# A nanobody against an Arm DNA-binding domain

This site posed a problem of mixed chemistry: a binder had to cover a helix bearing both charges and hydrophobic side chains while satisfying the backbone of a neighbouring strand. The target was an Arm DNA-binding domain-containing protein from Pseudomonadota. Every structure and outcome here was predicted by a model, and none was measured.

Target sequence: MLNDAKLRGAKPRDKAYKLTDSHRLYLEVKPSGGKLWRWNYSYDGKQKSMNFGIYPMVSLLDARTKRDEAYAVLC

Starting nanobody: QVQLVESGGGLVQPGGSLRLSCAASGIDISISSMGWYRQAPGKQRELVARSFVSGSTKYADSVKGRFTISRDNDKSTVYLQMNSLKPEDTAVYYCNIREIDRRLNALLDSWGQGTQVTVSS

The predicted pose of the binder on its target:
Amino acid sequence: MLNDAKLRGAKPRDKAYKLTDSHRLYLEVKPSGGKLWRWNYSYDGKQKSMNFGIYPMVSLLDARTKRDEAYAVLC
Amino acid sequence: QVQLVESGGGLVQPGGSLRLSCAASGIDISISSMGWYRQAPGKQRELVARSFVSGSTKYADSVKGRFTISRDNDKSTVYLQMNSLKPEDTAVYYCNIREIDRRLNALLDSWGQGTQVTVSS
Repeated sequence: MLNDAKLRGAKPRDKAYKLTDSHRLYLEVKPSGGKLWRWNYSYDGKQKSMNFGIYPMVSLLDARTKRDEAYAVLC
Repeated sequence: QVQLVESGGGLVQPGGSLRLSCAASGIDISISSMGWYRQAPGKQRELVARSFVSGSTKYADSVKGRFTISRDNDKSTVYLQMNSLKPEDTAVYYCNIREIDRRLNALLDSWGQGTQVTVSS
């Protein structure tokens, strides 16, 4: 489970990496320092990833809400 | 193109009530998730209330029991009834709608311009 301290404290690395929350929601931390919310899901037998926007403009609470909304529509 | 126009803000005394309206155009709100957010000076924008396509709702703990979100799909309008208003409810209130963009594989937000609510004696 993520919290705001982990999100704010995440520093860029040479390669993009993930900070995982629950239910396939994660924050992708890019080498540039950008922090992008993504959600992994399965559709028609294919694995897909949906963009939910950029932290901190999209908060942790909003990202979790977006995950629940997208799940209800797509699954 | 989606347009959201908020109205109904104003100055009200503690304990008073206001009803905010958000008129949406360019989108079918009956199949959309819509919500109200607020931002006080020097603070981050926060969720107040959200109405999901399922018919379920979510409220911030600070407003539960005092605020009610509702919608009128025929008028393409979402409402926020605010009762028992307190000085800490003072903020700019923003309407939000979410839609999936399948080309971008993204869940996009659209925002209104906001309406000021001021609770002061």

Numbering is sequential along each chain, with no antibody scheme applied. Initially, the binder's Arg50, Arg98 and Asp109 formed salt bridges with the target helix carrying Asp62, Lys66 and Glu69, while CDR3 paired with the backbone of target Asn51. Each mutant was built on the working design, the best so far.

## CDR3 between strand and helix

Relative to the starting design, p.Leu107Met made the nanobody a better predicted binder. This CDR3 residue kept its backbone hydrogen bonds to target Asn51 and Lys66 and its packing on target Phe52 and Lys66, and now also reached Glu69 and Ala70. The longer, unbranched side chain probably fitted further along the helix. This mutant became the working design.

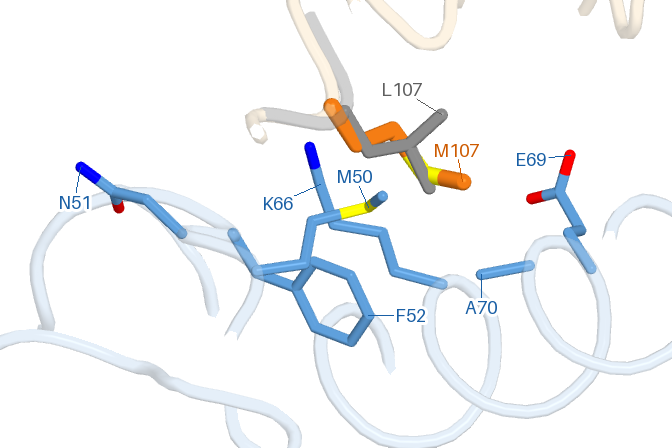
Binder p.Leu107Met near target Phe52, Lys66, Glu69 and Ala70, with the old side chain gray, the new one orange and target residues blue. Dashes in these pictures mark polar contacts in a single prediction; the text goes by what most predictions agree on, which may be fewer bonds.

Introduced into the working design, p.Ser33Ala/p.Ile100Val produced a large loss in predicted binding. In CDR1, Ala33 could only pack against target Glu69, where serine had hydrogen-bonded, and in CDR3 the shorter Val100 no longer reached target Met50. The pose shifted and binder Met107 lost its backbone bonds. Either mutation could have been responsible.

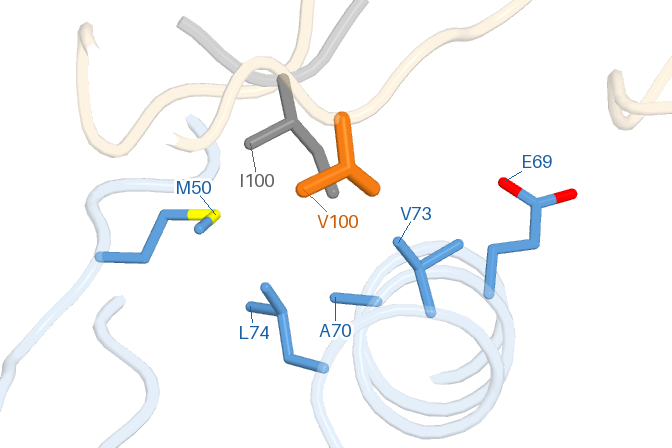
Binder p.Ile100Val beside target Met50, Ala70, Val73 and Leu74.

With p.Met107Ala, modelled binding was greatly diminished. The complex could not be placed reliably, plausibly because a methyl group left the space between target Phe52 and the helix unfilled.

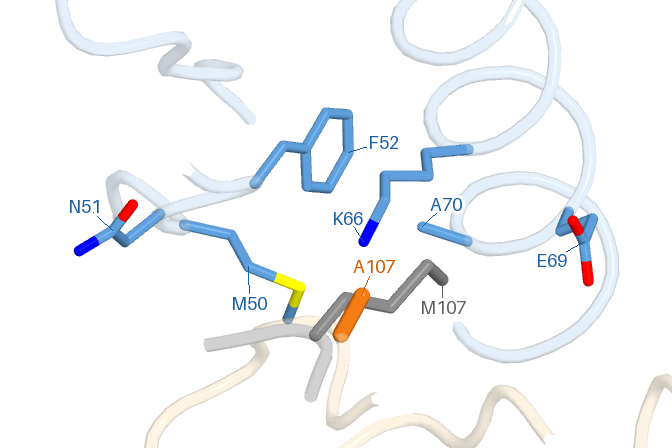
Binder p.Met107Ala laid onto the earlier pose, near target Phe52, Lys66 and Ala70.

The CDR3 pair p.Arg102Ile/p.Asp109Leu made the nanobody a far poorer predicted binder. Arg102 had hydrogen-bonded to and packed against target Tyr43, and Asp109 had formed a salt bridge with target Lys66. Hydrocarbon side chains could supply neither polar interaction, and no dependable pose emerged.

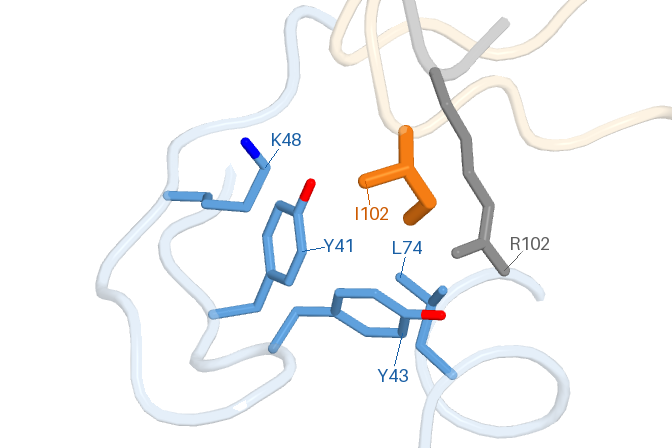
Binder p.Arg102Ile near target Tyr41, Tyr43, Lys48 and Leu74.

Introducing p.Ile100Lys produced a steep loss in computed binding. Isoleucine had rested on target Met50, Ala70, Val73 and Leu74, whereas lysine only grazed Met50. A charged tip was probably unsuited to this hydrophobic patch.

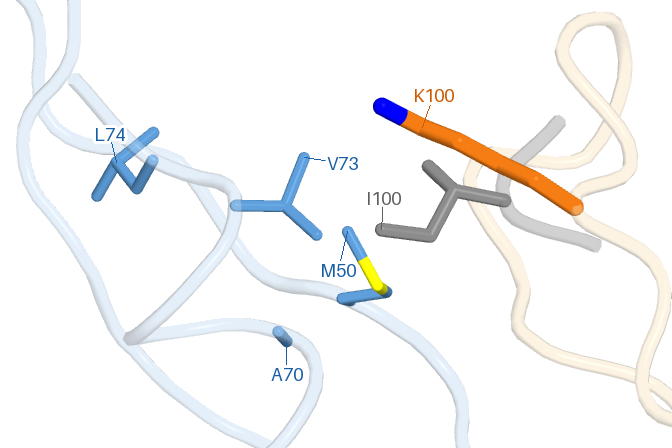
Binder p.Ile100Lys by target Met50, Ala70, Val73 and Leu74.

For p.Arg50Lys/p.Ile100Val, predicted binding was sharply diminished. Lys50 in CDR2 retained the salt bridge to target Glu69, but Val100 again fell short of target Met50, and binder Met107 again lost its backbone bonds. The recurrence cast suspicion on valine without isolating it.

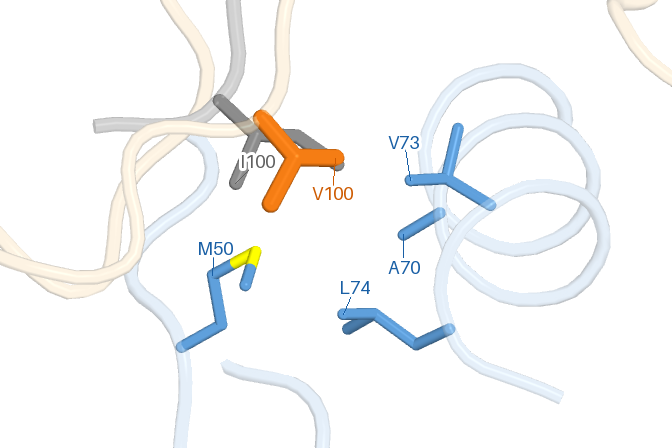
Binder p.Ile100Val facing target Met50, Ala70, Val73 and Leu74.

## The charged helix face

Compared with the working design, p.Val53Ser/p.Arg98Trp made a better predicted binder. In CDR2, Val53 had lacked steady contact, whereas Ser53 hydrogen-bonded to target Glu69 through both backbone and side chain. In CDR3, Arg98 had bridged target Asp62 and Glu69 but sat near the like charge of Lys66; tryptophan instead lay across Asp62, Thr65 and Lys66.

Binder Arg50 also lost its salt bridge, so neutral hydrogen bonds, packing and relief of repulsion apparently outweighed the lost ion pairs. Both mutations were carried forward, their separate contributions unknown.

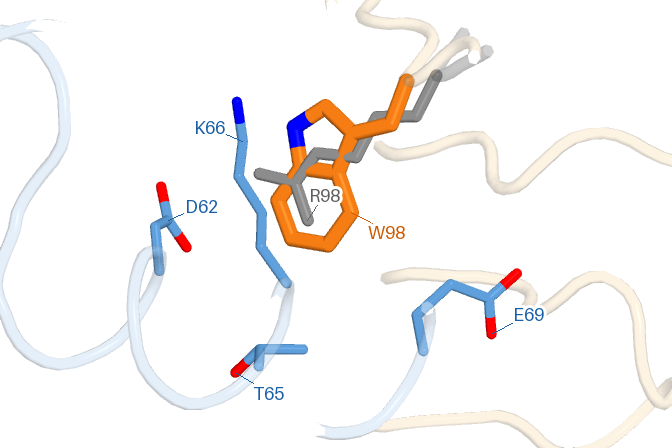
Binder p.Arg98Trp against target Asp62, Thr65, Lys66 and Glu69.

## CDR3 at the strand edge

The mutations p.Ala106Leu/p.Met107Ile produced a large loss in expected binding. Ala106 had packed on target Asn51 beside the extensive contacts of Met107, but neither replacement held steady contact. Extra bulk at 106 or branching near the backbone at 107 may have prevented the loop from seating.

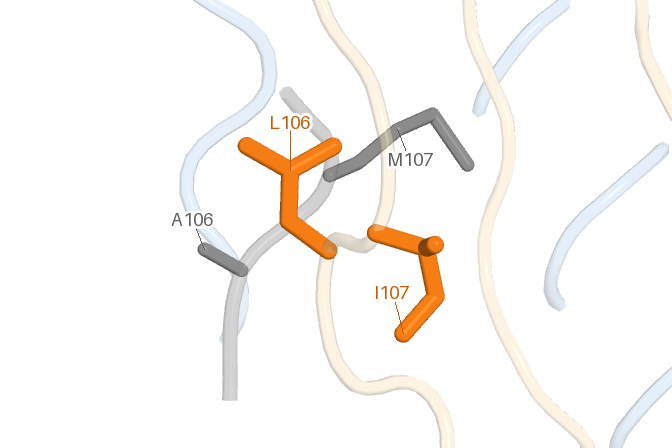
Binder p.Ala106Leu/p.Met107Ile, with the old binder laid onto the new pose and no target residue close enough to draw.

In mutant p.Met107Gln/p.Asp109Trp, predicted binding was severely diminished. No reliable pose was found. Glutamine offered a polar amide where methionine had packed on target Phe52, and tryptophan removed the charge partner of target Lys66, so either could have mattered.

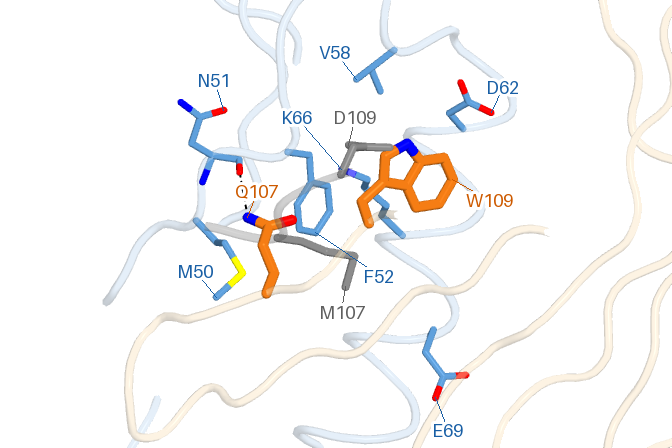
Binder p.Met107Gln/p.Asp109Trp near target Asn51, Phe52, Asp62 and Lys66.

## CDR1 and CDR2 opposite target Thr65 and Glu69

The pair p.Ser33Asn/p.Phe52Asn made the nanobody a much poorer binder in the model. Asn33 hydrogen-bonded to target Glu69, but Asn52 gave up the packing of the binder's phenylalanine on target Thr65. The pose moved, breaking hydrogen bonds from binder Tyr37 to target Asp62 and from binder Lys58 to Thr65.

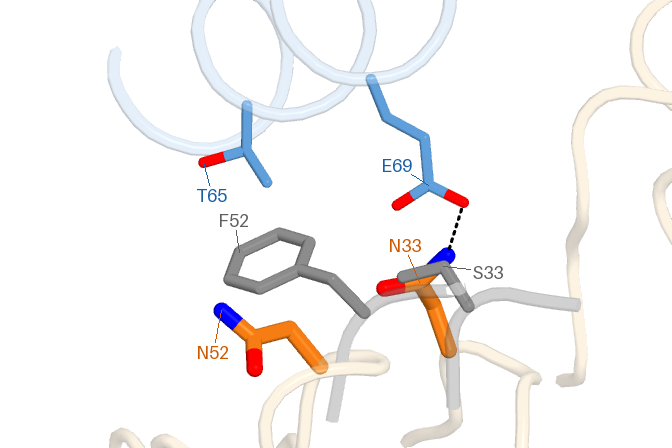
Binder p.Ser33Asn/p.Phe52Asn opposite target Thr65 and Glu69.

Introduced alone, p.Arg50Thr produced a major loss in predicted binding. The model could not settle on a pose. Arg50 had by then only brushed target Thr65, so its contacts did not explain the result.

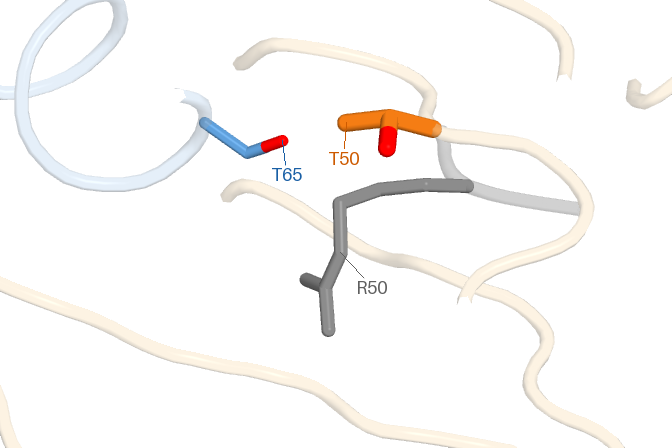
Binder p.Arg50Thr near target Thr65.

With p.Ser33Trp, computed binding was roughly preserved. Serine had merely packed on target Glu69; tryptophan added a hydrogen bond to it and reached target Val73. However, side-chain hydrogen bonds from binder Ser53 and Lys58 disappeared, perhaps cancelling the benefit. The working design kept Ser33.

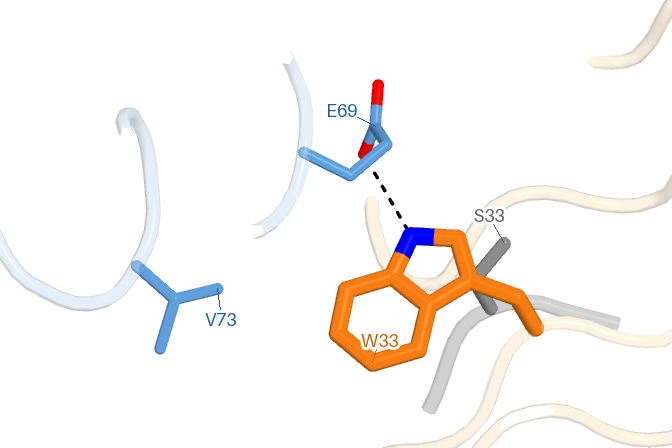
Binder p.Ser33Trp beside target Glu69 and Val73.

## Packing along the strand and helix

Relative to the working design, p.Ala106Ser/p.Met107Ala made a poorer predicted binder. Ser106 only skimmed target Met50 and Asn51. Ala107 kept the backbone bonds and touched target Phe52, but lost the packing on Lys66, Glu69 and Ala70. Backbone pairing apparently could not make up for the missing side chain.

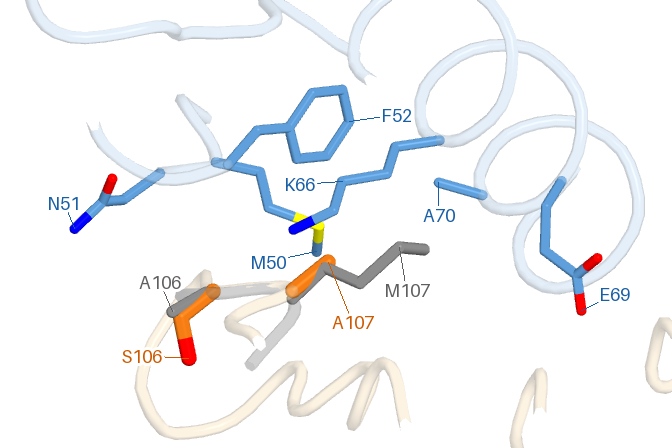
Binder p.Ala106Ser/p.Met107Ala near target Met50, Asn51, Phe52 and Lys66.

Introducing p.Ser32Asn/p.Phe52Leu produced a gain in predicted binding. CDR1 residue 32 had no steady contact before or after. Leu52 packed on target Glu69 instead of Thr65, and binder Trp98 also reached Glu69. The smaller hydrophobe may have allowed a closer fit, although an indirect effect of Asn32 could not be excluded. Both entered the working design.

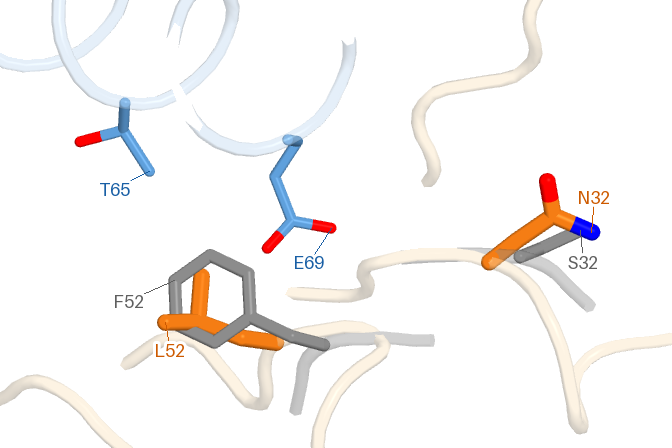
Binder p.Ser32Asn/p.Phe52Leu with target Thr65 and Glu69.

For p.Leu52Arg/p.Trp98Tyr, modelled binding was strongly diminished. Arg52 still packed on target Glu69 but formed no salt bridge. Tyr98 covered target Thr65 and Lys66 while losing Asp62 and Glu69, suggesting that its smaller ring spanned too little of the helix, though arginine may have shared the blame.

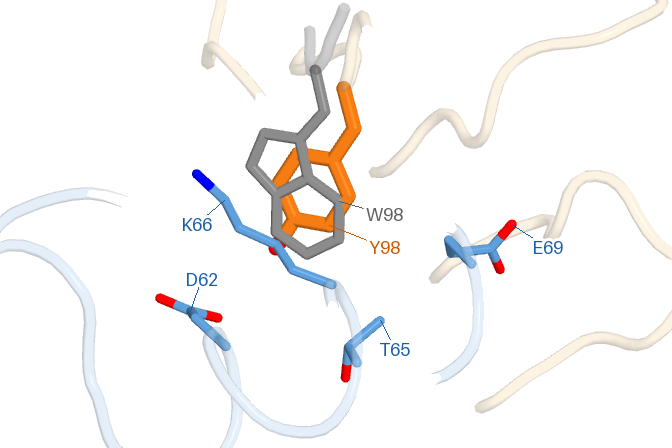
Binder p.Trp98Tyr against target Asp62, Thr65, Lys66 and Glu69.

The single mutation p.Arg50Asn made the nanobody a poorer predicted binder. Both side chains made only glancing contact with target Thr65. Elsewhere, binder Trp98 and Met107 lost their packing on target Glu69, while Ser33 and Ser54 gained hydrogen bonds to it. Arginine may have helped indirectly by positioning its neighbours.

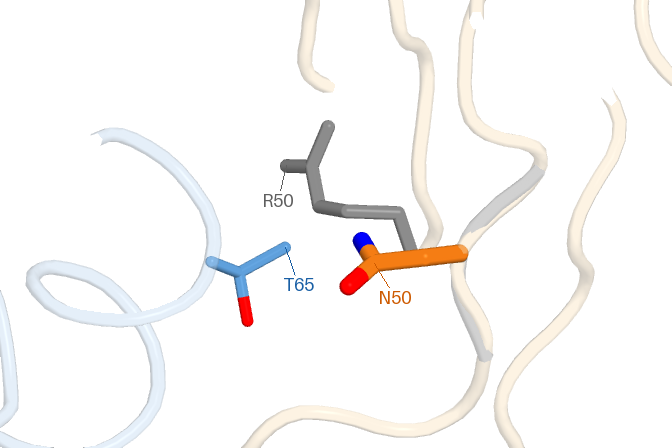
Binder p.Arg50Asn near target Thr65.

Introduced together, p.Ser53Asn/p.Ile100Val produced a loss in computed binding. Asn53 kept the backbone hydrogen bond to target Glu69 but lacked serine's side-chain bond. Val100 left target Ala70 and Val73 and scarcely met Met50. The two effects could not be separated.

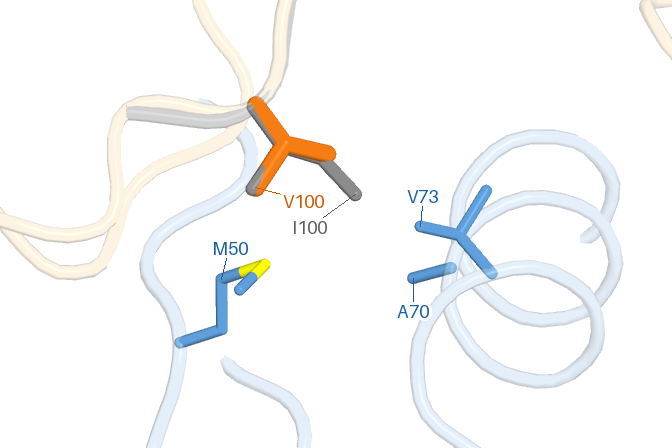
Binder p.Ile100Val near target Met50, Ala70 and Val73.

## The resulting interface

The best design carried p.Ser32Asn/p.Phe52Leu/p.Val53Ser/p.Arg98Trp/p.Leu107Met. It was predicted to bind far better than the starting nanobody, with a confidently modelled interface.

Final sequence: QVQLVESGGGLVQPGGSLRLSCAASGIDISINSMGWYRQAPGKQRELVARSLSSGSTKYADSVKGRFTISRDNDKSTVYLQMNSLKPEDTAVYYCNIWEIDRRLNAMLDSWGQGTQVTVSS

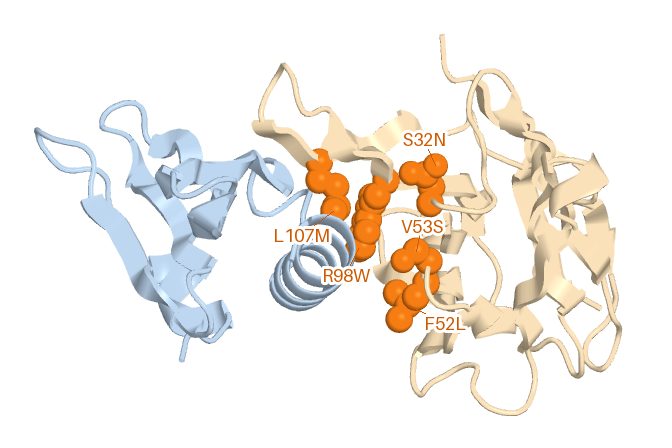
The final complex, with the target pale blue, the binder pale orange and side chains that differ from the start as orange spheres.

## What the target wants from a binder

The predictions favored hydrophobic packing framed by well-placed polar contacts. Binder position 107 did best with a long, flexible methionine between target Phe52 and the helix, its backbone paired with target Asn51. Position 100 suited isoleucine against target Ala70 and Val73. The best design also combined a broad tryptophan at 98 across the helix with leucine at 52 and serine at 53 against target Glu69, although each arrived alongside another mutation.

Around this core, the favored design retained hydrogen bonds from binder Tyr37, Lys58 and Asn105 to target Asp62, Thr65 and Tyr41, respectively. It also kept binder Arg102 against target Tyr43 and the salt bridge from binder Asp109 to target Lys66.

The predictions argued against alanine at 107, lysine at 100 and shortening Arg50, despite its sparse contacts. Valine at 100, polar residues at 52 and hydrophobes at 109 were also disfavored, but only in paired mutations. Extra bulk at 33 brought no net predicted benefit.